Side-chain requirements for an antibody against a bacterial gluconolactonase

This site on bacterial gluconolactonase poses a mixed chemical problem. Its strands and loops present hydrophobic side chains alongside arginines and an aspartate, so a binder must cover nonpolar surface without leaving buried charges unpaired. The binder here is an antibody Fv. All structures are modelled, and every statement about binding is a computed prediction rather than a measurement.

Target sequence: MVNGRDFAKLEFGVPDGLRVDAKGHVWCSGGEAVHVFHPDGTLLGRIRVPEEVANLCFGGPRGNRLFIAATTSVYAIYVNAKAPS

Starting antibody: VH: EVQLVESGGGLVQPGGSLRLSCAASGYSISNNFIHWVRQAPGKGLEWVGMIIPRTGRTRFNPNFKDRFTISADTSKNTAYLQMNSLRAEDTAVYYCATLDLGIYLLAYWGQGTLVTVSS VL: DIQMTQSPSSLSASVGDRVTITCKSSQSLLYGDYLEFNTAWYQQKPGKAPKLLIYWADSLQSGVPSRFSGSGSGTDFTLTISSLQPEDFATYYCQQQRDTLYTFGQGTKVEIK

Folding the sequences together gives this model.
């Protein structure tokens, strides 16, 4: 059986959940993770989520709380990034 | 299928210059990244730097940025490593490599080209 | 600046042995930022280019035998070969990408006794 890895390297560009932070980094859903890209397209890292991620947004009083909508739950974490003003 | 072939290695004297080529086939380099990694005889792998061929932007291991430059010619599907002011310690096999963009890791490597810097 | 330090630098083992190689990065921001960096393991045989074995610390690359496994998080990572085979003679490198930099460990040479 072929592994379940996503074939969509450039197809990450059309996910359901995509947000850009104040520094131009792209935060987008991808399976059981949120992937974070530099504006030049290099992958900076990922945030594992215990279920499929549908959408995300920045919030909170300082714009630095990431809300992650997944299959059954909304997760919230603080990050070193902010929504654009 | 993705293939990378390095060329341009050889014997060069200290202080000399050499340009290495990385010819890619099976994909367009403008859709990916090209990395250079070197390995001195009996030593480990050392990342030299990379280029984003679509934009020409480069990144370097700080140890190399002043003497080495990386460029790409997307019309020839080829990347280049220009090495200047060569020293004996630059003697190494030089690999080019590209990502599997599904996992963002260096999964495709060339066979390497040997650079020998010696009097 | 991220440095990756492997241990041991070399080892001798017999066919069938369980082999463990560790890799430690000089920094981790994992618990404070939740951001995980891609950590990989490569195998290199003499005269050959490196071959990717493990990515994202614990995921097995396609075509790699299941006797290879990876684990770890934060600053400490481990490659395990559950039952060493003759073709596993090689040098093993850990590697982490963080931001725009790529850093290899110094390597671990595995020799058969």
């Amino acid at each position: 059986m072929v592994n379940g890895r996503d074939f969509a390297k450039l197809e990450f560009g059309v996910p359901d959940g995509l947000r850009v932070d104040a520094k131009g980094h792209v935060w987008c859903s991808g399976g059981e993770a949120v992937h974070v890209f530099h504006p030049d397209g290099t992958l900076l890292g990922r945030i594992r989520v215990p279920e499929e991620v549908a959408n995300l947004c920045f919030g909170g009083p300082r714009g630095n709380r990431l809300f992650i909508a997944a299959t059954t739950s909304v997760y919230a974490i603080y990050v070193n990034a902010k929504a654009p003003s | 299928e993705v293939q990378l072939v390095e060329s341009g290695g050889g014997l060069v004297q200290p202080g000399g210059s050499l340009r290495l080529s990385c010819a890619a086939s099976g994909y367009s380099i403008s859709n990916n990244f090209i990395h250079w990694v070197r390995q001195a005889p009996g030593k480990g792998l050392e990342w030299v730097g990379m280029i984003i061929p679509r934009t020409g932007r480069t990144r370097f291991n700080p140890n190399f940025k002043d003497r080495f430059t990386i460029s790409a010619d997307t019309s020839k599907n080829t990347a280049y490593l220009q090495m200047n002011s060569l020293r004996a310690e630059d003697t190494a096999v030089y690999y080019c490599a590209t990502l599997d963009l599904g996992i963002y890791l260096l999964a495709y490597w060339g066979q390497g080209t040997l650079v020998t810097v010696s009097s | 600046d991220i440095q990756m330090t492997q241990s041991p630098s070399s080892l001798s083992a017999s066919v069938g042995d369980r082999v463990t190689i560790t890799c430690k990065s000089s920094q981790s921001l994992l618990y404070g930022d939740y951001l995980e960096f891609n950590t990989a393991w490569y195998q290199q045989k003499p005269g050959k280019a490196p071959k990717l074995l493990i990515y994202w610390a614990d995921s097995l690359q396609s075509g790699v035998p299941s006797r290879f496994s990876g684990s770890g998080s934060g600053t400490d990572f481990t490659l395990t070969i559950s039952s060493l085979q003759p073709e596993d003679f090689a040098t093993y490198y850990c590697q982490q990408q963080r931001d725009t930099l790529y850093t290899f460990g110094q390597g671990t040479k595995v020799e058969i006794k």

Numbering is sequential along each chain, and antibody residues are labelled heavy or light. Each trial mutates the parent, the best design so far.

Trial 1 changes heavy Met50 to Gln and heavy Tyr104 to Leu, and the variant's predicted hold on the target is far weaker. In the parent, the methionine rests against target Thr42 and the tyrosine against target Phe37 and Leu43. The variant has no reliable placement. Lost nonpolar contact is a plausible cause, but either mutation could be responsible.

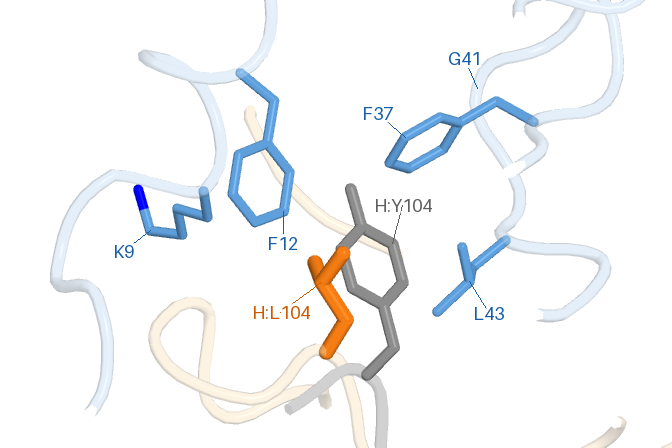
Heavy Tyr104 to Leu, overlaid on the parent's pose, with the old side chain gray, the new one orange and target Lys9, Phe12, Phe37, Gly41 and Leu43 blue. Here and below, any dashes link polar atoms that lie close in one sampled model; only those that persist from model to model count as bonds in the text.

Under heavy Phe33 to Leu and light Tyr55 to Phe, in trial 2, the modelled interface becomes far weaker. Heavy Phe33 covers target Gly41 and Thr42, whereas the framework tyrosine has no persistent contact. A flat ring may suit this loop better than a branched chain, although the variant's geometry is uncertain.

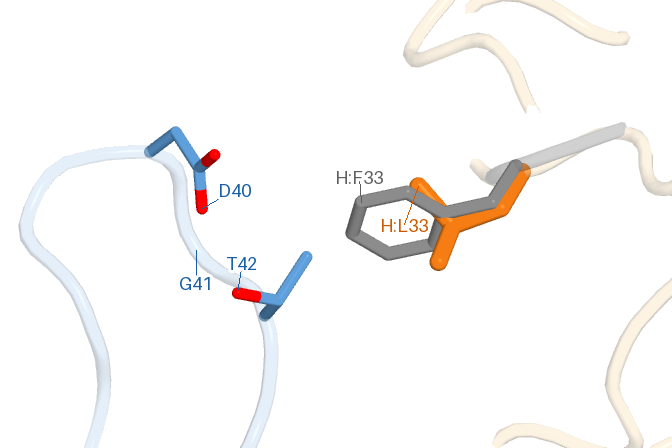
Heavy Phe33 to Leu, overlaid on the parent's pose, with target Asp40, Gly41 and Thr42.

When the binder acquires heavy Ile52 to Asn and light Glu36 to Gln in trial 3, the complex is predicted to be much less stable. The isoleucine touches target Asp40, while the glutamate forms salt bridges with target Arg46 and Arg48. No dependable structure emerges, but neutralizing a charge beside two arginines could be costly.

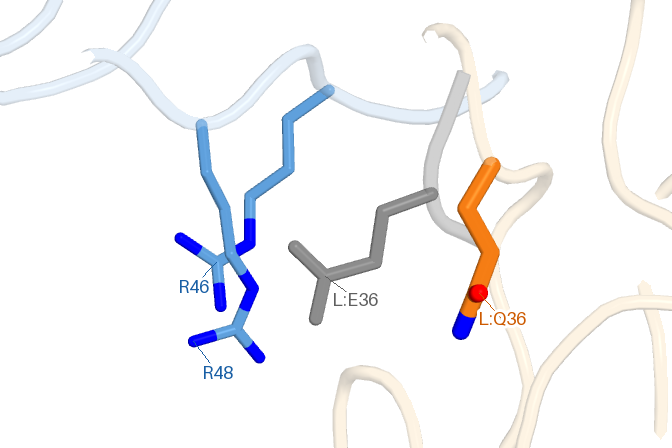
Light Glu36 to Gln, with target Arg46 and Arg48.

With heavy Leu101 to Lys and heavy Ile103 to Gln in place in trial 4, predicted binding stays about level, and the parent is retained. Neither original residue engages the target consistently, and of their replacements only the lysine grazes it, at target Glu11. Both positions seem peripheral enough to accept polar side chains.

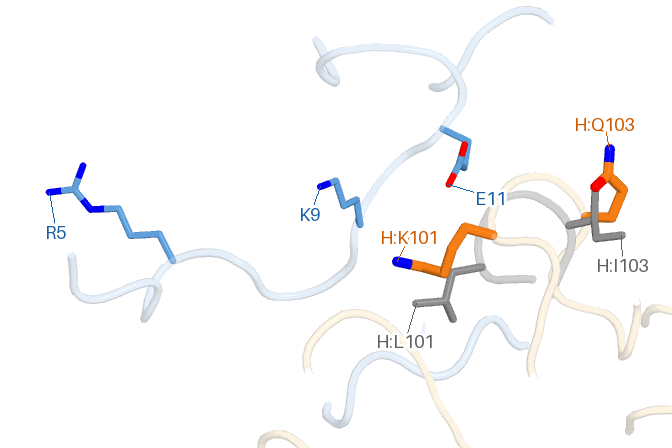
Heavy Leu101 to Lys and Ile103 to Gln, with target Arg5, Lys9 and Glu11.

In trial 5, the variant with heavy Tyr104 to Phe and light Phe37 to Ala has a far weaker predicted hold. It lacks the tyrosine hydroxyl and a light-chain ring that only brushes target Leu44. That ring might support its own loop, but the variant cannot be placed reliably and the contacts leave the loss unexplained.

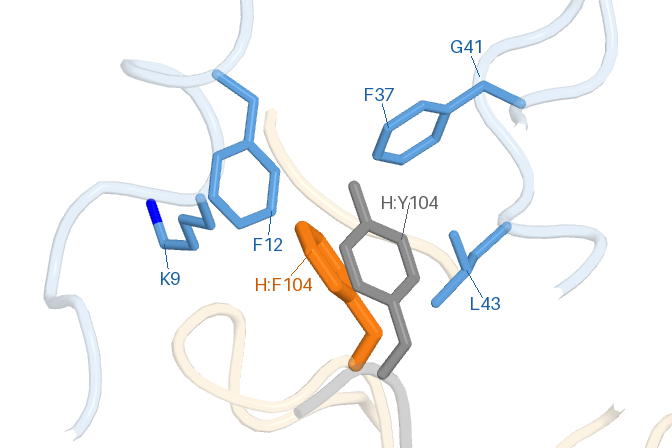
Heavy Tyr104 to Phe, overlaid on the parent's pose, with target Lys9, Phe37 and Leu43.

Under light Asp33 to Asn and light Tyr34 to Val, in trial 6, the computed interface weakens. The aspartate has no regular target partner, but the tyrosine lies against target Ile47 and Ile77. Valine may be too short to span them, though its position is unresolved.

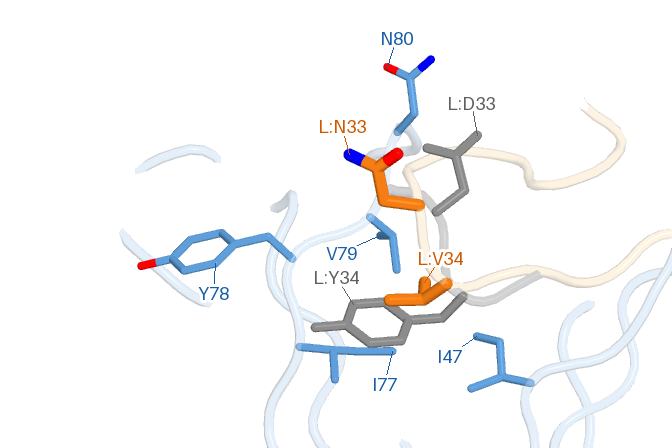
Light Tyr34 to Val and Asp33 to Asn, with target Ile47, Ile77 and Asn80.

If the binder takes heavy Gly102 to Pro and heavy Tyr104 to Phe, as in trial 7, the expected complex is far less stable. The glycine makes no lasting contact, but proline could distort the loop carrying heavy Tyr104. No clear binding mode results. Both trials that substitute Phe here fare badly, yet neither isolates the hydroxyl.

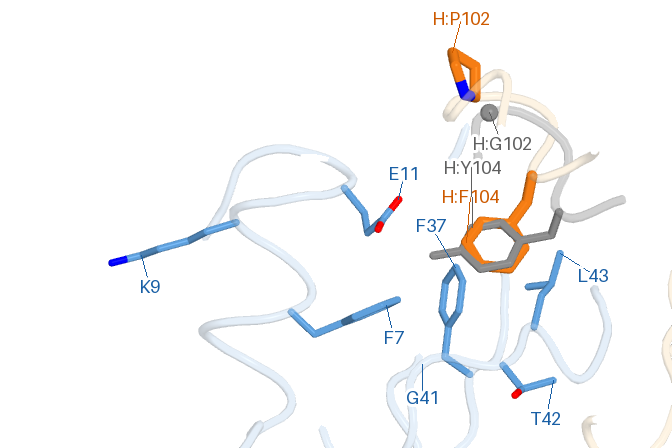
Heavy Tyr104 to Phe and Gly102 to Pro, with target Lys9, Glu11, Phe37 and Leu43.

With heavy Gly102 to Ser and light Leu35 to Phe in trial 8, predicted binding rises, and this design becomes the parent. The phenylalanine keeps the leucine's contacts with target Val36, Gly45 and Arg46 and adds target Leu44, while the serine skims target Glu11 and Phe12. Hydrogen bonds appear from heavy Tyr104 to the target Lys9 backbone and from light Tyr31 to target Asn80, although light Glu36 loses its salt bridge to target Arg46. Broader hydrophobic coverage may contribute, but the gain belongs to the pair.

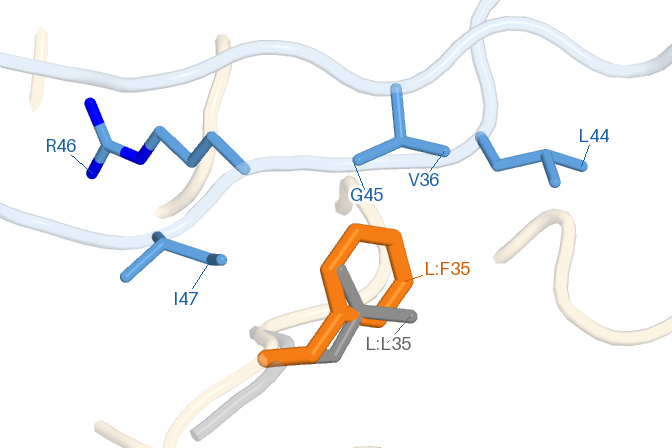
Light Leu35 to Phe, with target Val36, Leu44, Gly45 and Arg46.

Trial 9 changes light Tyr31 to Met and light Glu36 to Gln, and the modelled hold is far weaker. Methionine lacks the tyrosine's ring and hydroxyl near target Asn80, and glutamine cannot keep the salt bridge to target Arg48. The new arrangement is uncertain, but a second large loss involving this glutamine suggests that the charge matters.

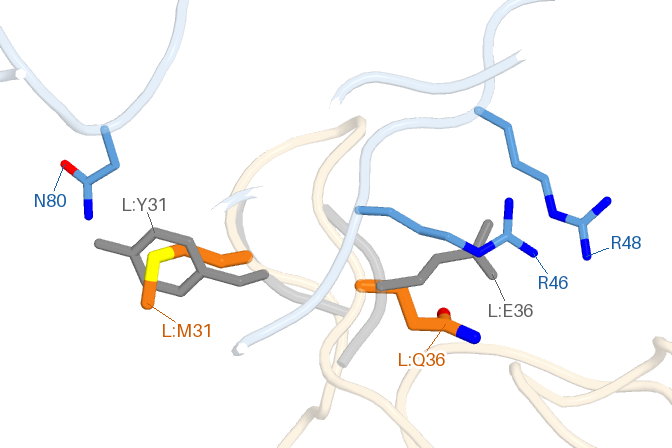
Light Glu36 to Gln and Tyr31 to Met, with target Arg46, Arg48 and Asn80.

Under heavy Arg59 to Tyr and light Trp56 to Val, in trial 10, the predicted interface weakens greatly. In the parent, the arginine pairs with target Asp40 and hydrogen-bonds to target Thr42, while the tryptophan covers target His35, Leu43 and Arg46. Removing both a charge and a broad ring may explain why no convincing complex is found.

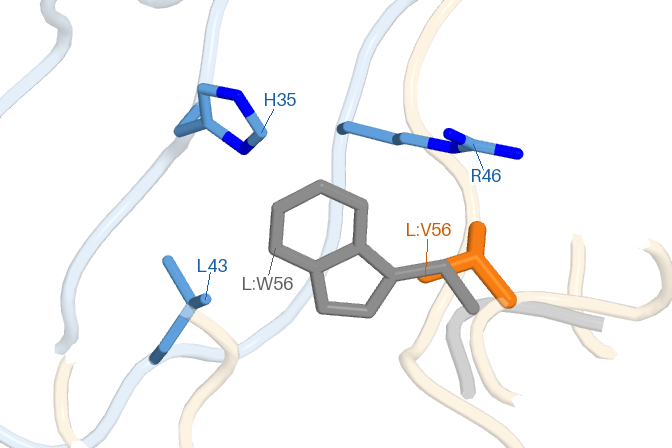
Light Trp56 to Val, overlaid on the parent's pose, with target His35, Leu43 and Arg46.

Given heavy Phe33 to Trp and light Tyr34 to Gly in trial 11, the computed complex is far less stable. Glycine removes a side chain that reaches target Ile47, Ile77 and Val79, and tryptophan may crowd target Gly41 and Thr42. No trustworthy structure is available to test either explanation.

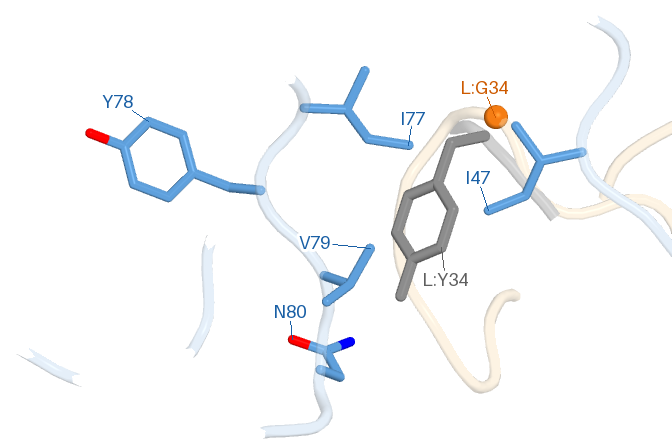
Light Tyr34 to Gly, with target Ile47, Ile77 and Val79.

With light Tyr34 to Leu and light Asn38 to Val in trial 12, predicted binding falls. The leucine retains target Ile77 but loses Ile47, Val79 and the hydrogen bond to the Asn80 backbone. The valine touches target Leu43 but lacks the asparagine's backbone bond to target Leu44. As in trials 6 and 11, a smaller residue at light 34 probably covers too little surface.

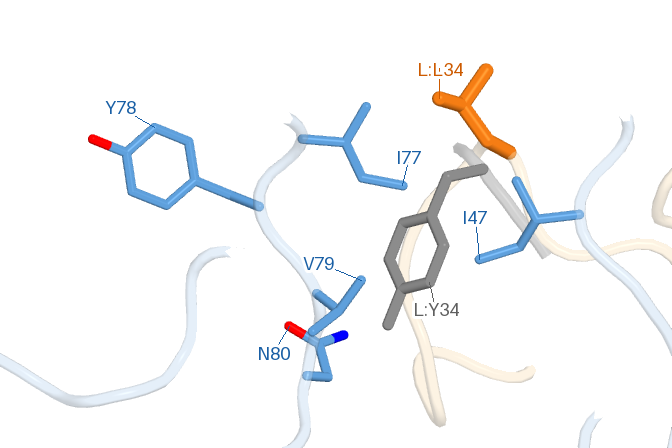
Light Tyr34 to Leu, with target Ile47, Ile77, Val79 and Asn80.

In trial 13, the variant with heavy Arg54 to His and light Phe35 to Ile has a much weaker expected hold. Histidine loses the arginine's hydrogen bond to the target Phe7 backbone. Isoleucine still meets target Val36 and Gly45 but no longer Leu44 or Arg46, and light Tyr31 releases target Asn80. Shorter reach at either mutated position could account for the loss.

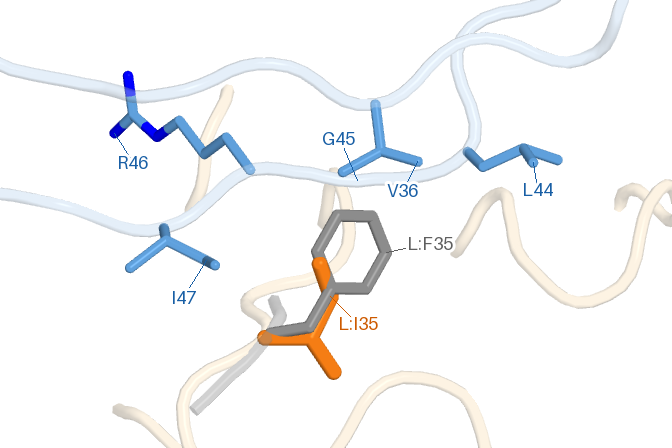
Light Phe35 to Ile, with target Val36, Leu44, Gly45 and Arg46.

Under light Trp56 to Phe and light Asp58 to Asn, in trial 14, the modelled interface becomes weaker. Phenylalanine preserves the tryptophan's packing partners but not its backbone hydrogen bond with target Arg46. Asparagine replaces salt bridges to target Arg46 and Arg48 with glancing contacts. The whole binder also shifts, obscuring the cause.

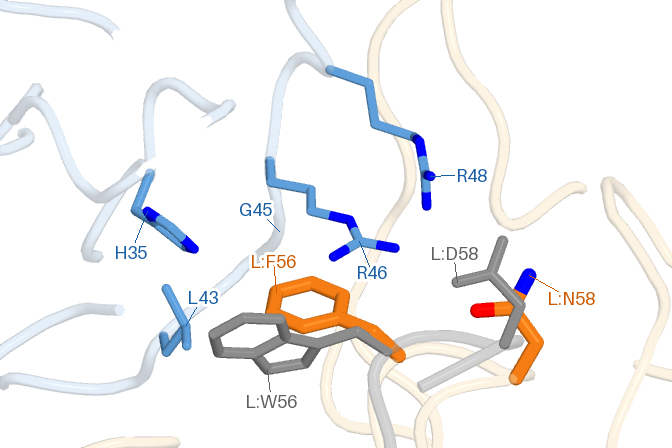
Light Trp56 to Phe and Asp58 to Asn, with target His35, Leu43, Arg46 and Arg48.

When the binder acquires light Leu30 to Pro and light Tyr31 to Phe in trial 15, the predicted complex is more stable, and both mutations are carried forward. Whereas the tyrosine contacts target Asn80, the phenylalanine settles against target His25, Trp27, Val36 and Leu44. Both new residues make backbone hydrogen bonds with target Asn80, bringing light 30 into the interface, and light Glu36 regains its bridge to target Arg46. Losing the hydroxyl may ease burial of the ring, while proline may shape the loop.

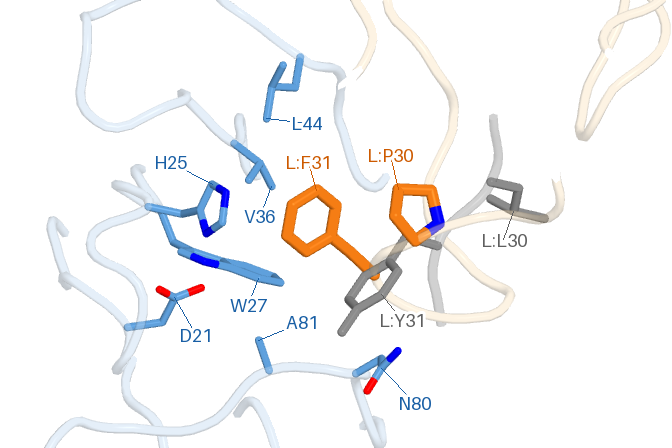
Light Tyr31 to Phe and Leu30 to Pro, with the old binder overlaid on the new pose beside target His25, Trp27, Val36, Leu44 and Asn80.

With heavy Ile52 to Leu and light Asp58 to Gln in trial 16, computed binding stays roughly level, and the parent stands. Contact between heavy 52 and target Asp40 becomes marginal, and light 58 loses its salt bridges to target Arg46 and Arg48. These bridges appear dispensable here, perhaps because light Glu36 pairs with the same arginines.

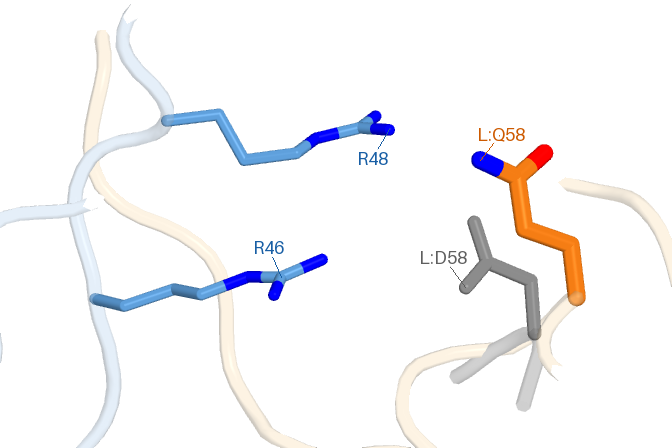
Light Asp58 to Gln, with target Arg46 and Arg48.

Trial 17 changes light Phe35 to Leu and light Asn38 to Leu, and the predicted hold is far weaker. The first removes the ring lying over target Val36, Leu44 and Gly45, and the second removes an amide beside target Leu43. The variant's placement is unreliable, but the result agrees with trial 8 in suggesting a preference for Phe at light 35.

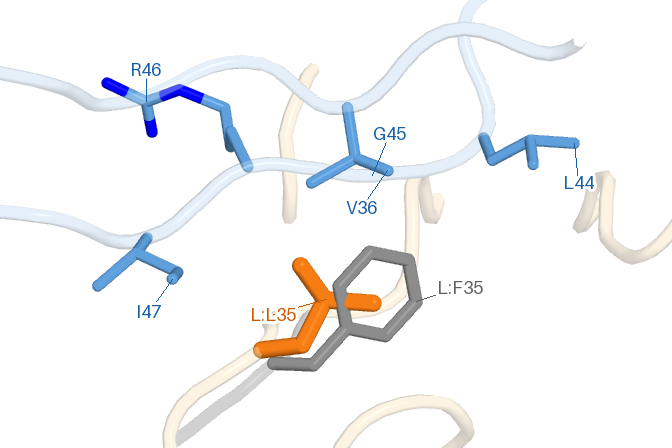
Light Phe35 to Leu, with target Val36, Leu44 and Gly45.

Under light Leu29 to Ser and light Asn38 to Gln, in trial 18, the predicted interface strengthens, and both mutations are kept. The serine, replacing a residue without lasting contact, grazes target Asn80. The glutamine gives up the backbone bond to target Leu44 and only brushes Leu43 through Gly45. Elsewhere, heavy Phe33 regains target Thr42 and light Gln97 meets target Leu44. The mutated residues' own contacts do not explain the gain, which may be indirect.

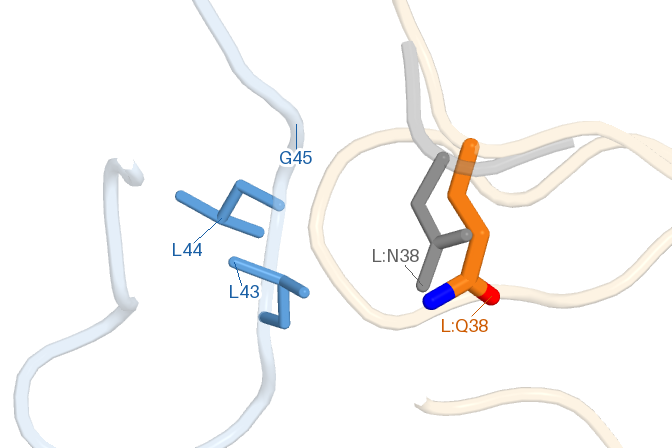
Light Asn38 to Gln, with target Leu43, Leu44 and Gly45.

This design is the best overall and is predicted to bind far better than the start, with a confidently modelled interface. It carries heavy Gly102 to Ser and, on the light chain, Leu29 to Ser, Leu30 to Pro, Tyr31 to Phe, Leu35 to Phe and Asn38 to Gln.

Final antibody: VH: EVQLVESGGGLVQPGGSLRLSCAASGYSISNNFIHWVRQAPGKGLEWVGMIIPRTGRTRFNPNFKDRFTISADTSKNTAYLQMNSLRAEDTAVYYCATLDLSIYLLAYWGQGTLVTVSS VL: DIQMTQSPSSLSASVGDRVTITCKSSQSSPFGDYFEFQTAWYQQKPGKAPKLLIYWADSLQSGVPSRFSGSGSGTDFTLTISSLQPEDFATYYCQQQRDTLYTFGQGTKVEIK

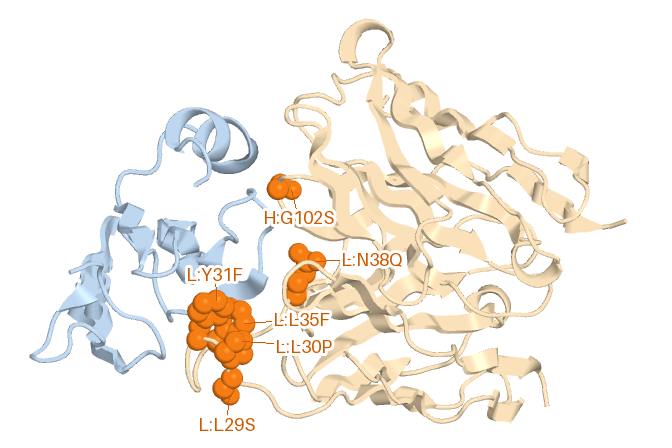
The final complex, with the target pale blue, the binder pale orange and side chains that differ from the start as orange spheres.

The predictions favor an interface led by aromatic residues in the first light-chain binding loop, although paired mutations make each assignment an inference. Light Phe31 and Phe35 cover the patch around target Val36 and Leu44, light Tyr34 spans target Ile47 and Ile77, and light Pro30 meets target Asn80. An acid at light 36 complements target Arg46 and Arg48, while the charge at light 58 seems optional. Supporting contacts come from light Trp56 and heavy Tyr104 around target Leu43, heavy Phe33 on target Thr42, and heavy Arg59 opposite target Asp40. The predictions disfavor designs that trade these rings for smaller or aliphatic residues, neutralize light Glu36, or put Trp at heavy 33, Pro at heavy 102 or Phe at heavy 104.